# Binder design against a Pseudomonas DUF1652 domain-containing protein

Target sequence: MFLSALELRNIVESSFLPKRCQCTLSPDLSMTVKVYSDNETDHLDLCVTGIDAHRLNGCREINHLIAELRTDLEHKTHSQLLSPKSKAH

Starting binder: SNKKVKKFFKEILKAILFLRKKKPKYRRSKIMKLIEKAIKEDASKEEKYDIAKLLYNILDYLYINGGKDKDLKKILDKLEKLMKKASQ

Modelled complex:
């Protein structure tokens, strides 16, 4: 990857502007993305954990991640949908 | 390796982050010049497209959701032309 961890975080956080976004990257390259509501500073519109940043090696992979996160954000109350634990009966 | 194209991408990204904080009049001109230089680099069309698409996706979302800044629109138009040229 030609991007540093800081540059990668800046890209992800910038992808949700003007909404406030916090992207954290742990030493084991596990990424968490939190997108906050416009009308409440502590309310989350999106929270995705456990993103494997090892695979974010190029612009295509980063674009794909951003597209997935934006789709999840559009579904509003996403915490249950972001963990797609549908049980087959 | 297309290190020059990656360098221009990083400079464009830095300039974009600065646009949010300042009046961007002369910064828009710098961003447009950097895009022009990136178009002329001897890099694969695929790499130019991928970089331009990432920048476009970031800025288009900001444009739609951030008040439709006309300076940002001009940058988006330039990136769209780069993507179209690179996809031929």
């Amino acid at each position: 990857m030609f991007l540093s961890a800081l540059e990668l975080r800046n890209i992800v956080e910038s992808s949700f502007l003007p909404k406030r976004c916090q992207c954290t990257l742990s030493p084991d390259l596990s990424m968490t993305v939190k997108v906050y509501s416009d009308n409440e500073t502590d309310h989350l519109d999106l929270c995705v954990t456990g993103i494997d940043a090892h695979r974010l090696n190029g612009c295509r992979e980063i674009n794909h991640l951003i597209a997935e996160l934006r789709t999840d954000l559009e579904h509003k109350t996403h915490s249950q949908l972001l963990s797609p634990k549908s049980k087959a009966h | 390796s297309n290190k020059k194209v990656k360098k221009f991408f990083k400079e464009i990204l830095k300039a974009i982050l600065f646009l949010r904080k300042k009046k961007p009049k002369y910064r828009r001109s710098k961003i447009m010049k950097l895009i022009e230089k990136a178009i002329k680099e001897d890099a694969s069309k695929e790499e130019k497209y991928d970089i331009a698409k990432l920048l476009y996706n970031i800025l288009d979302y900001l444009y739609i959701n951030g008040g439709k800044d006309k300076d940002l629109k001009k940058i988006l138009d330039k990136l769209e032309k780069l993507m179209k040229k690179a996809s031929q």

All structures here are modeled, so every effect on binding is a prediction, not a measurement.

## Helix 3 and its adjoining loop

Binder edit E46→Y gives a predicted loss. E46 in helix 3 forms a salt bridge with target R60, whereas the uncharged tyrosine finds no steady partner. The missing charge pair is the likely cost.

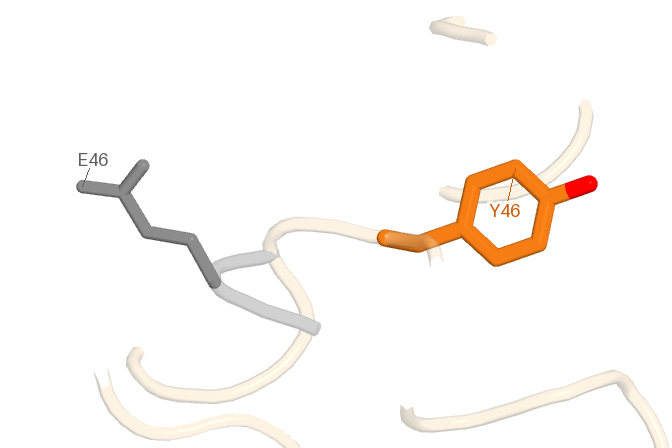
E46→Y, with the old side chain gray and the new one orange; target residues, blue in close-ups, are too distant to appear here. The close-ups each come from a single predicted structure, whose polar contacts are dashed; the text follows the consensus of the predictions, so the two can differ.

The mutant combining R20→F, I58→V and N65→D ranks far worse. In the running best, R20 in helix 1 rests on target L17, while helix 3 sets I58 against target S14 and S15, and N65 grazes target P18. The mutant has no reliable bound model, and no edit can be singled out.

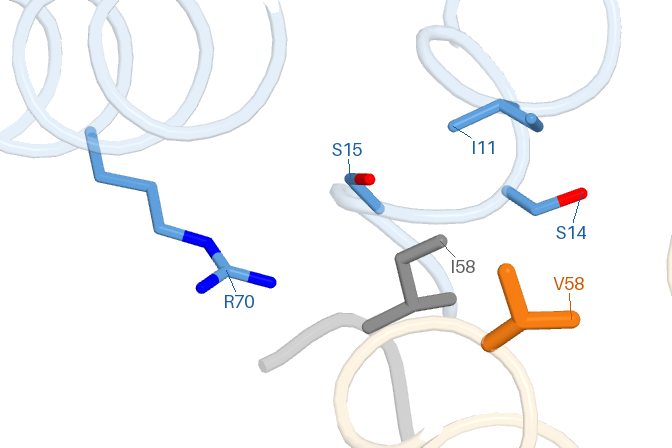
I58→V with target I11, S14, S15 and R70.

Together, R20→K, Y61→D and L62→V bring a large predicted loss. R20 and L62 originally lean on target L17, and Y61 on target F16 and R70. Shortening all three may strip away nonpolar cover, though the mutant's placement is too uncertain to tell.

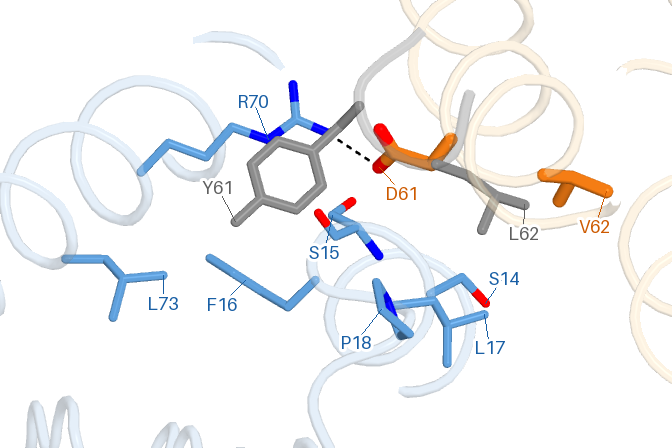
Y61→D and L62→V near target F16, L17, P18 and R70.

G66→I ranks far worse. This binder loop glycine only brushes target P18, and with isoleucine the complex cannot be modeled with confidence. Glycine allows backbone angles that a branched residue resists, so the loop's shape may be at stake.

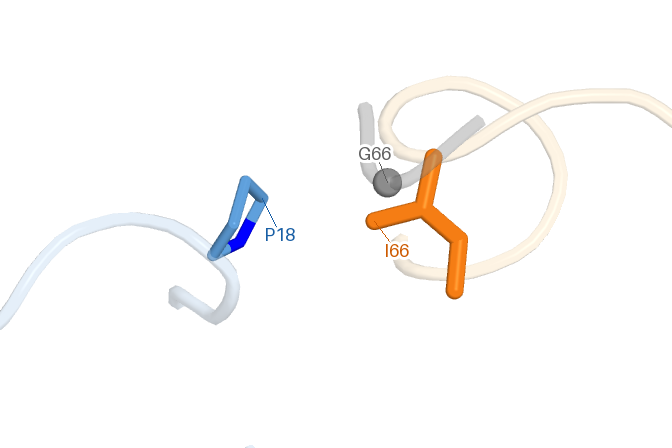
G66→I beside target P18.

## Helices 1 and 3 along target residues 2 to 18

With L17→F, L62→K and L76→I, the binder ranks better, and this mutant becomes the running best. In helix 1, binder L17 touches target N10, and the larger phenylalanine also reaches I11, which binder F9 no longer contacts. K62 still lies against target L17, as lysine's long hydrocarbon stem permits. Position 76 in helix 4 has no steady target contact with either residue. The ring's added packing is a plausible cause, but the edits are not tested separately.

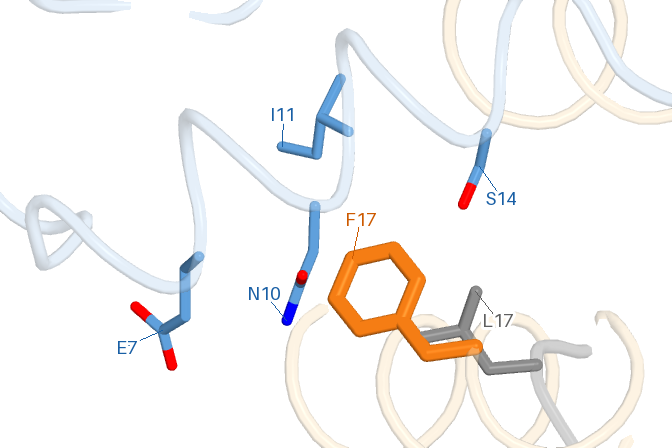
L17→F with target E7, N10, I11 and S14.

Y61→Q leaves the ranking about level and is not kept. The tyrosine now spans target F16, L17 and R70, while glutamine touches only S15. Elsewhere, binder F18 gains target L6 and binder D50 gains C59 and N63, but K10 and R20 lose contacts. These shifts may cancel out.

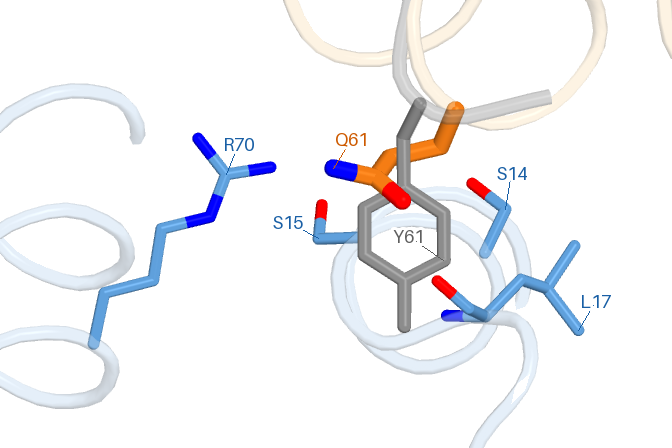
Y61→Q with target S14, S15, L17 and R70.

R20→L produces a predicted gain and joins the running best. Arginine's salt bridge to target E13 goes, but leucine retains the packing on target L17, a natural nonpolar partner. Binder D50 and L54 also gain backbone hydrogen bonds with target N63. Since an exposed salt bridge competes with water, it may be a cheap price for better seating of helix 3.

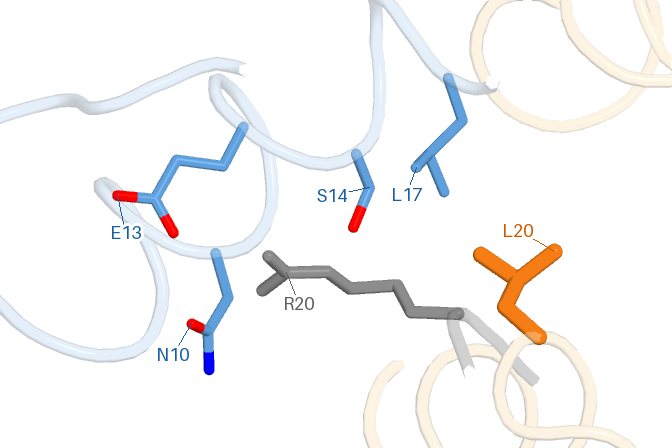
R20→L with target N10, E13, S14 and L17.

For K10→I, the result is a predicted loss. This helix 1 lysine lies across target F2, L3 and E7, donates a hydrogen bond to the F2 backbone and pairs with the charge of E7. Isoleucine keeps only the packing on L3 and E7, suggesting that lysine's reach and charged tip both count here.

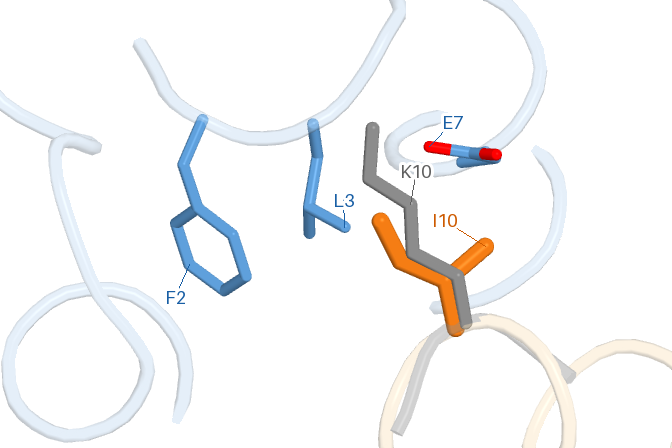
K10→I with target F2, L3 and E7.

## Helix 3 around target C59 and N63

The mutant carrying D50→Y, L54→H and Y61→I ranks far worse. In the running best, D50 meets target R60 and N63, L54 nestles among target I11, C59, I62 and N63, and Y61 covers target F16, L17 and R70. No dependable complex emerges. A polar ring may fit poorly in leucine's largely nonpolar site, but the other edits could matter as much.

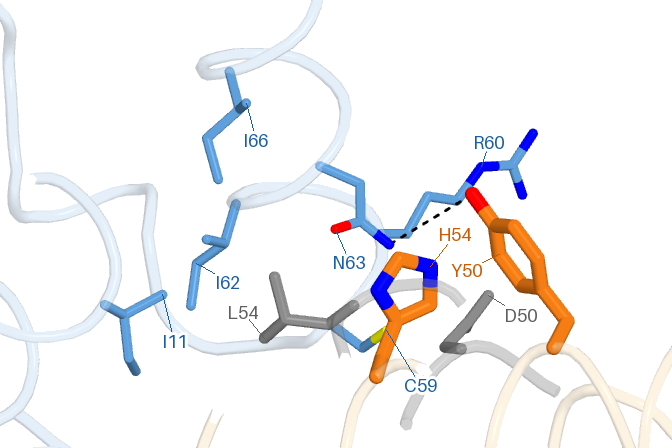
L54→H and D50→Y near target I11, C59, R60, I62 and N63.

L55→A ranks worse. Neither residue makes steady contact with the target, and binder D50 even gains a salt bridge to target R60. The contacts do not explain the result; leucine may support the binder's own fold.

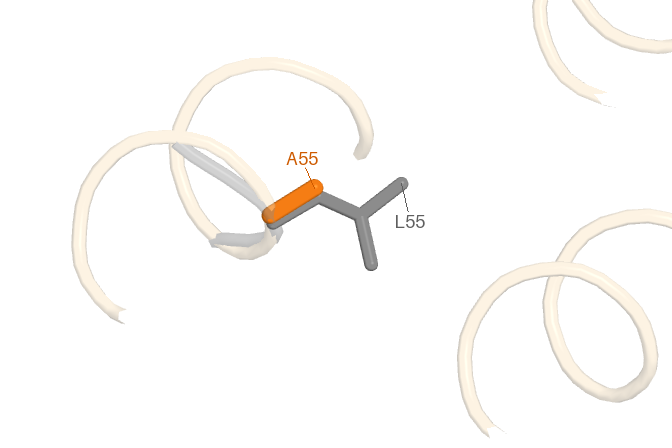
L55→A, with no target residue close enough to draw.

A large predicted loss follows K6→R, I51→H and L54→K. Beforehand, K6 in helix 1 rests on target F2, I51 skims target C59, and L54 fills the site beside target I11 and I62. Burying lysine's charge there would be costly, but with three edits and no trustworthy bound model, that remains an inference.

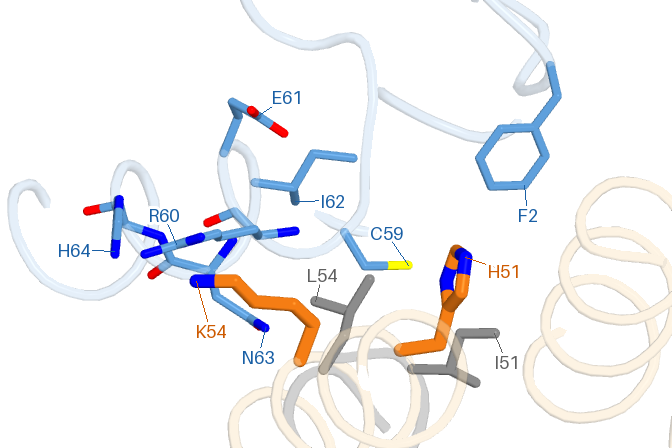
L54→K and I51→H near target C59, R60, I62 and N63.

L54→V ranks about the same, so leucine stays. Valine keeps target I11, C59 and the backbone hydrogen bond with N63, but no longer presses against I62 or N63. Binder D50 picks up C59 and binder I58 picks up I11, perhaps compensating. The site appears to tolerate a smaller nonpolar residue.

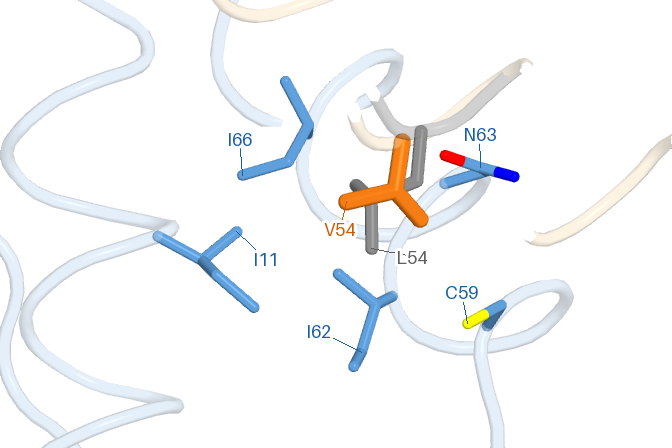
L54→V with target I11, C59, I62, N63 and I66.

## The surface around target S14, L17 and R70

G66→I, applied to the current running best, gives a large predicted loss. Glycine's light touch on target P18 disappears, and isoleucine finds no lasting contact. Binder I58 trades target S14 for I11, and K62 leaves target L17. As before, a distorted loop could be responsible, here by displacing the end of helix 3.

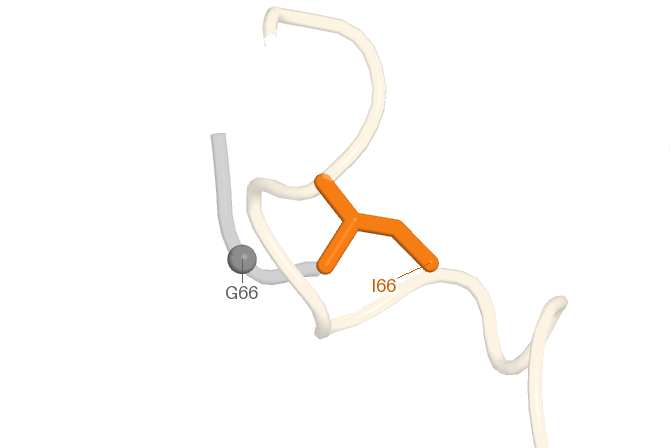
G66→I, with no target residue within drawing range.

Y61→Q, now alongside L20, ranks better and is carried forward. Glutamine gives up tyrosine's contacts with target F16 and L17 but stays against R70. Binder N57 gains packing on target I66 and a hydrogen bond to R70, and binder D50 reaches C59. Meanwhile, L20 loses target L17, I58 loses S14, and the salt bridge from E46 to target R60 breaks.

The slimmer side chain may let helix 3 settle nearer R70. The same edit is neutral with R20 present, so its benefit seems to depend on position 20.

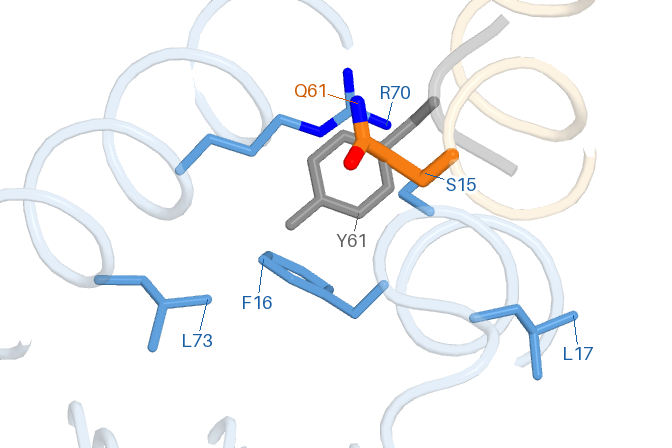
Y61→Q with target S15, F16, L17, R70 and L73.

With L59→Q, the binder ranks far worse. This helix 3 position has no steady target contact either way. Binder L13 gains target L3 and Q61 gains S15, but K10 loses its hold on target E7 and the F2 backbone. A polar residue may disturb packing within the binder and so shift helix 1.

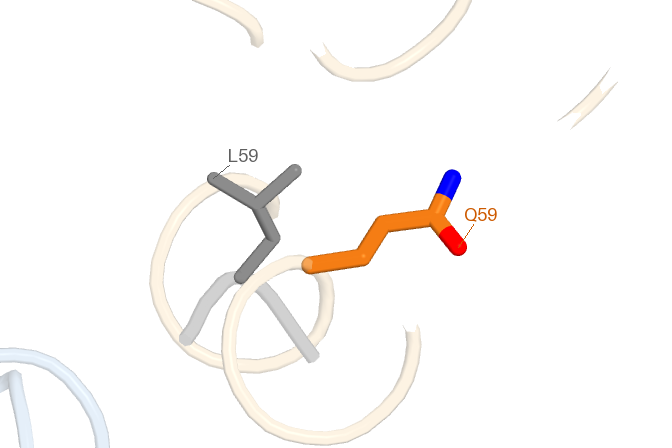
L59→Q, with no target residue near enough to show.

Combining L13→I, L20→Q and I58→H yields a large predicted loss. Binder L13 sits against target I11, whereas isoleucine only grazes L3, E7 and I11. Glutamine drops L20's faint contacts with target S14 and L17. H58 keeps I58's contact with I11 and adds target N10 and a hydrogen bond to S14. However, binder F17 and L54 both lose I11, and N57 loses its backbone hydrogen bond with target R70. The new polar contact apparently cannot offset looser nonpolar packing, though no single edit can be blamed.

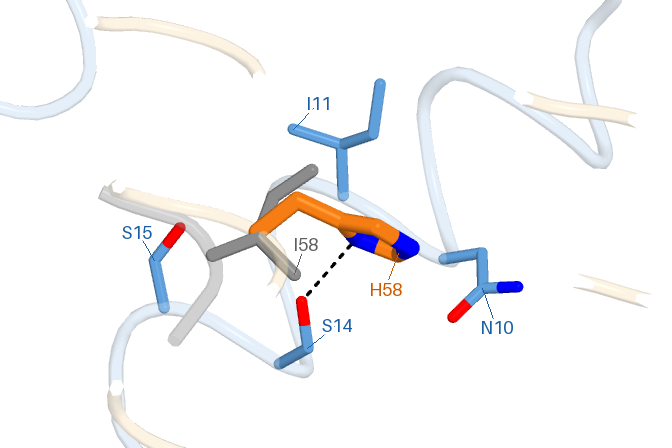
I58→H with target N10, I11, S14 and S15.

## What the target asks of a binder

The best design carries L17→F, R20→L, Y61→Q, L62→K and L76→I, and ranks far better than the start, with a confidently predicted interface.

Final binder: SNKKVKKFFKEILKAIFFLLKKKPKYRRSKIMKLIEKAIKEDASKEEKYDIAKLLYNILDQKYINGGKDKDLKKIIDKLEKLMKKASQ

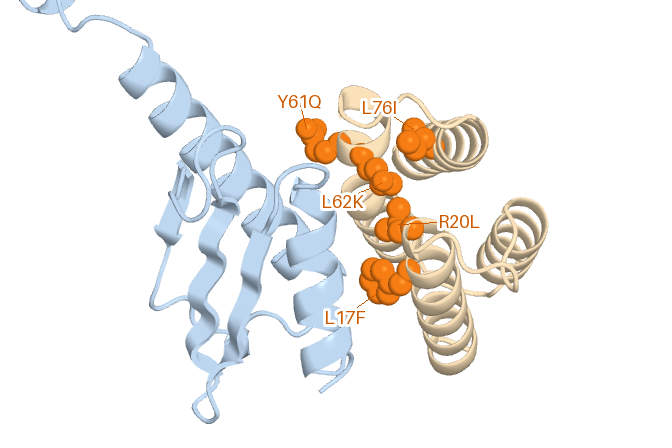
The final complex, with the target pale blue, the binder pale orange and the changed side chains as orange spheres.

The predictions favor nonpolar cover around target I11, supplied by binder L13, F17, L54 and I58. Position 54, which also meets target C59 and I62, accepts leucine or valine. Near the target's N-terminus, binder K6 and F9 rest on F2, and position 10 favors lysine, whose long, positive side chain reaches E7 and the F2 backbone.

Polar residues on helix 3 complete the modeled interface. Binder D50 and N57 engage target N63, and N57, D60 and Q61 gather around target R70. Binder K62 and N65 meet target L17 and P18. Leucine ranks above arginine at position 20, and with it in place, glutamine ranks above tyrosine at 61.

The predictions argue against isoleucine in place of G66, tyrosine in place of E46, and shrinking L55 or making L59 polar, although those leucines make no steady target contact. Polar or charged residues at 54 and 58 also look risky, but that evidence comes only from combined edits.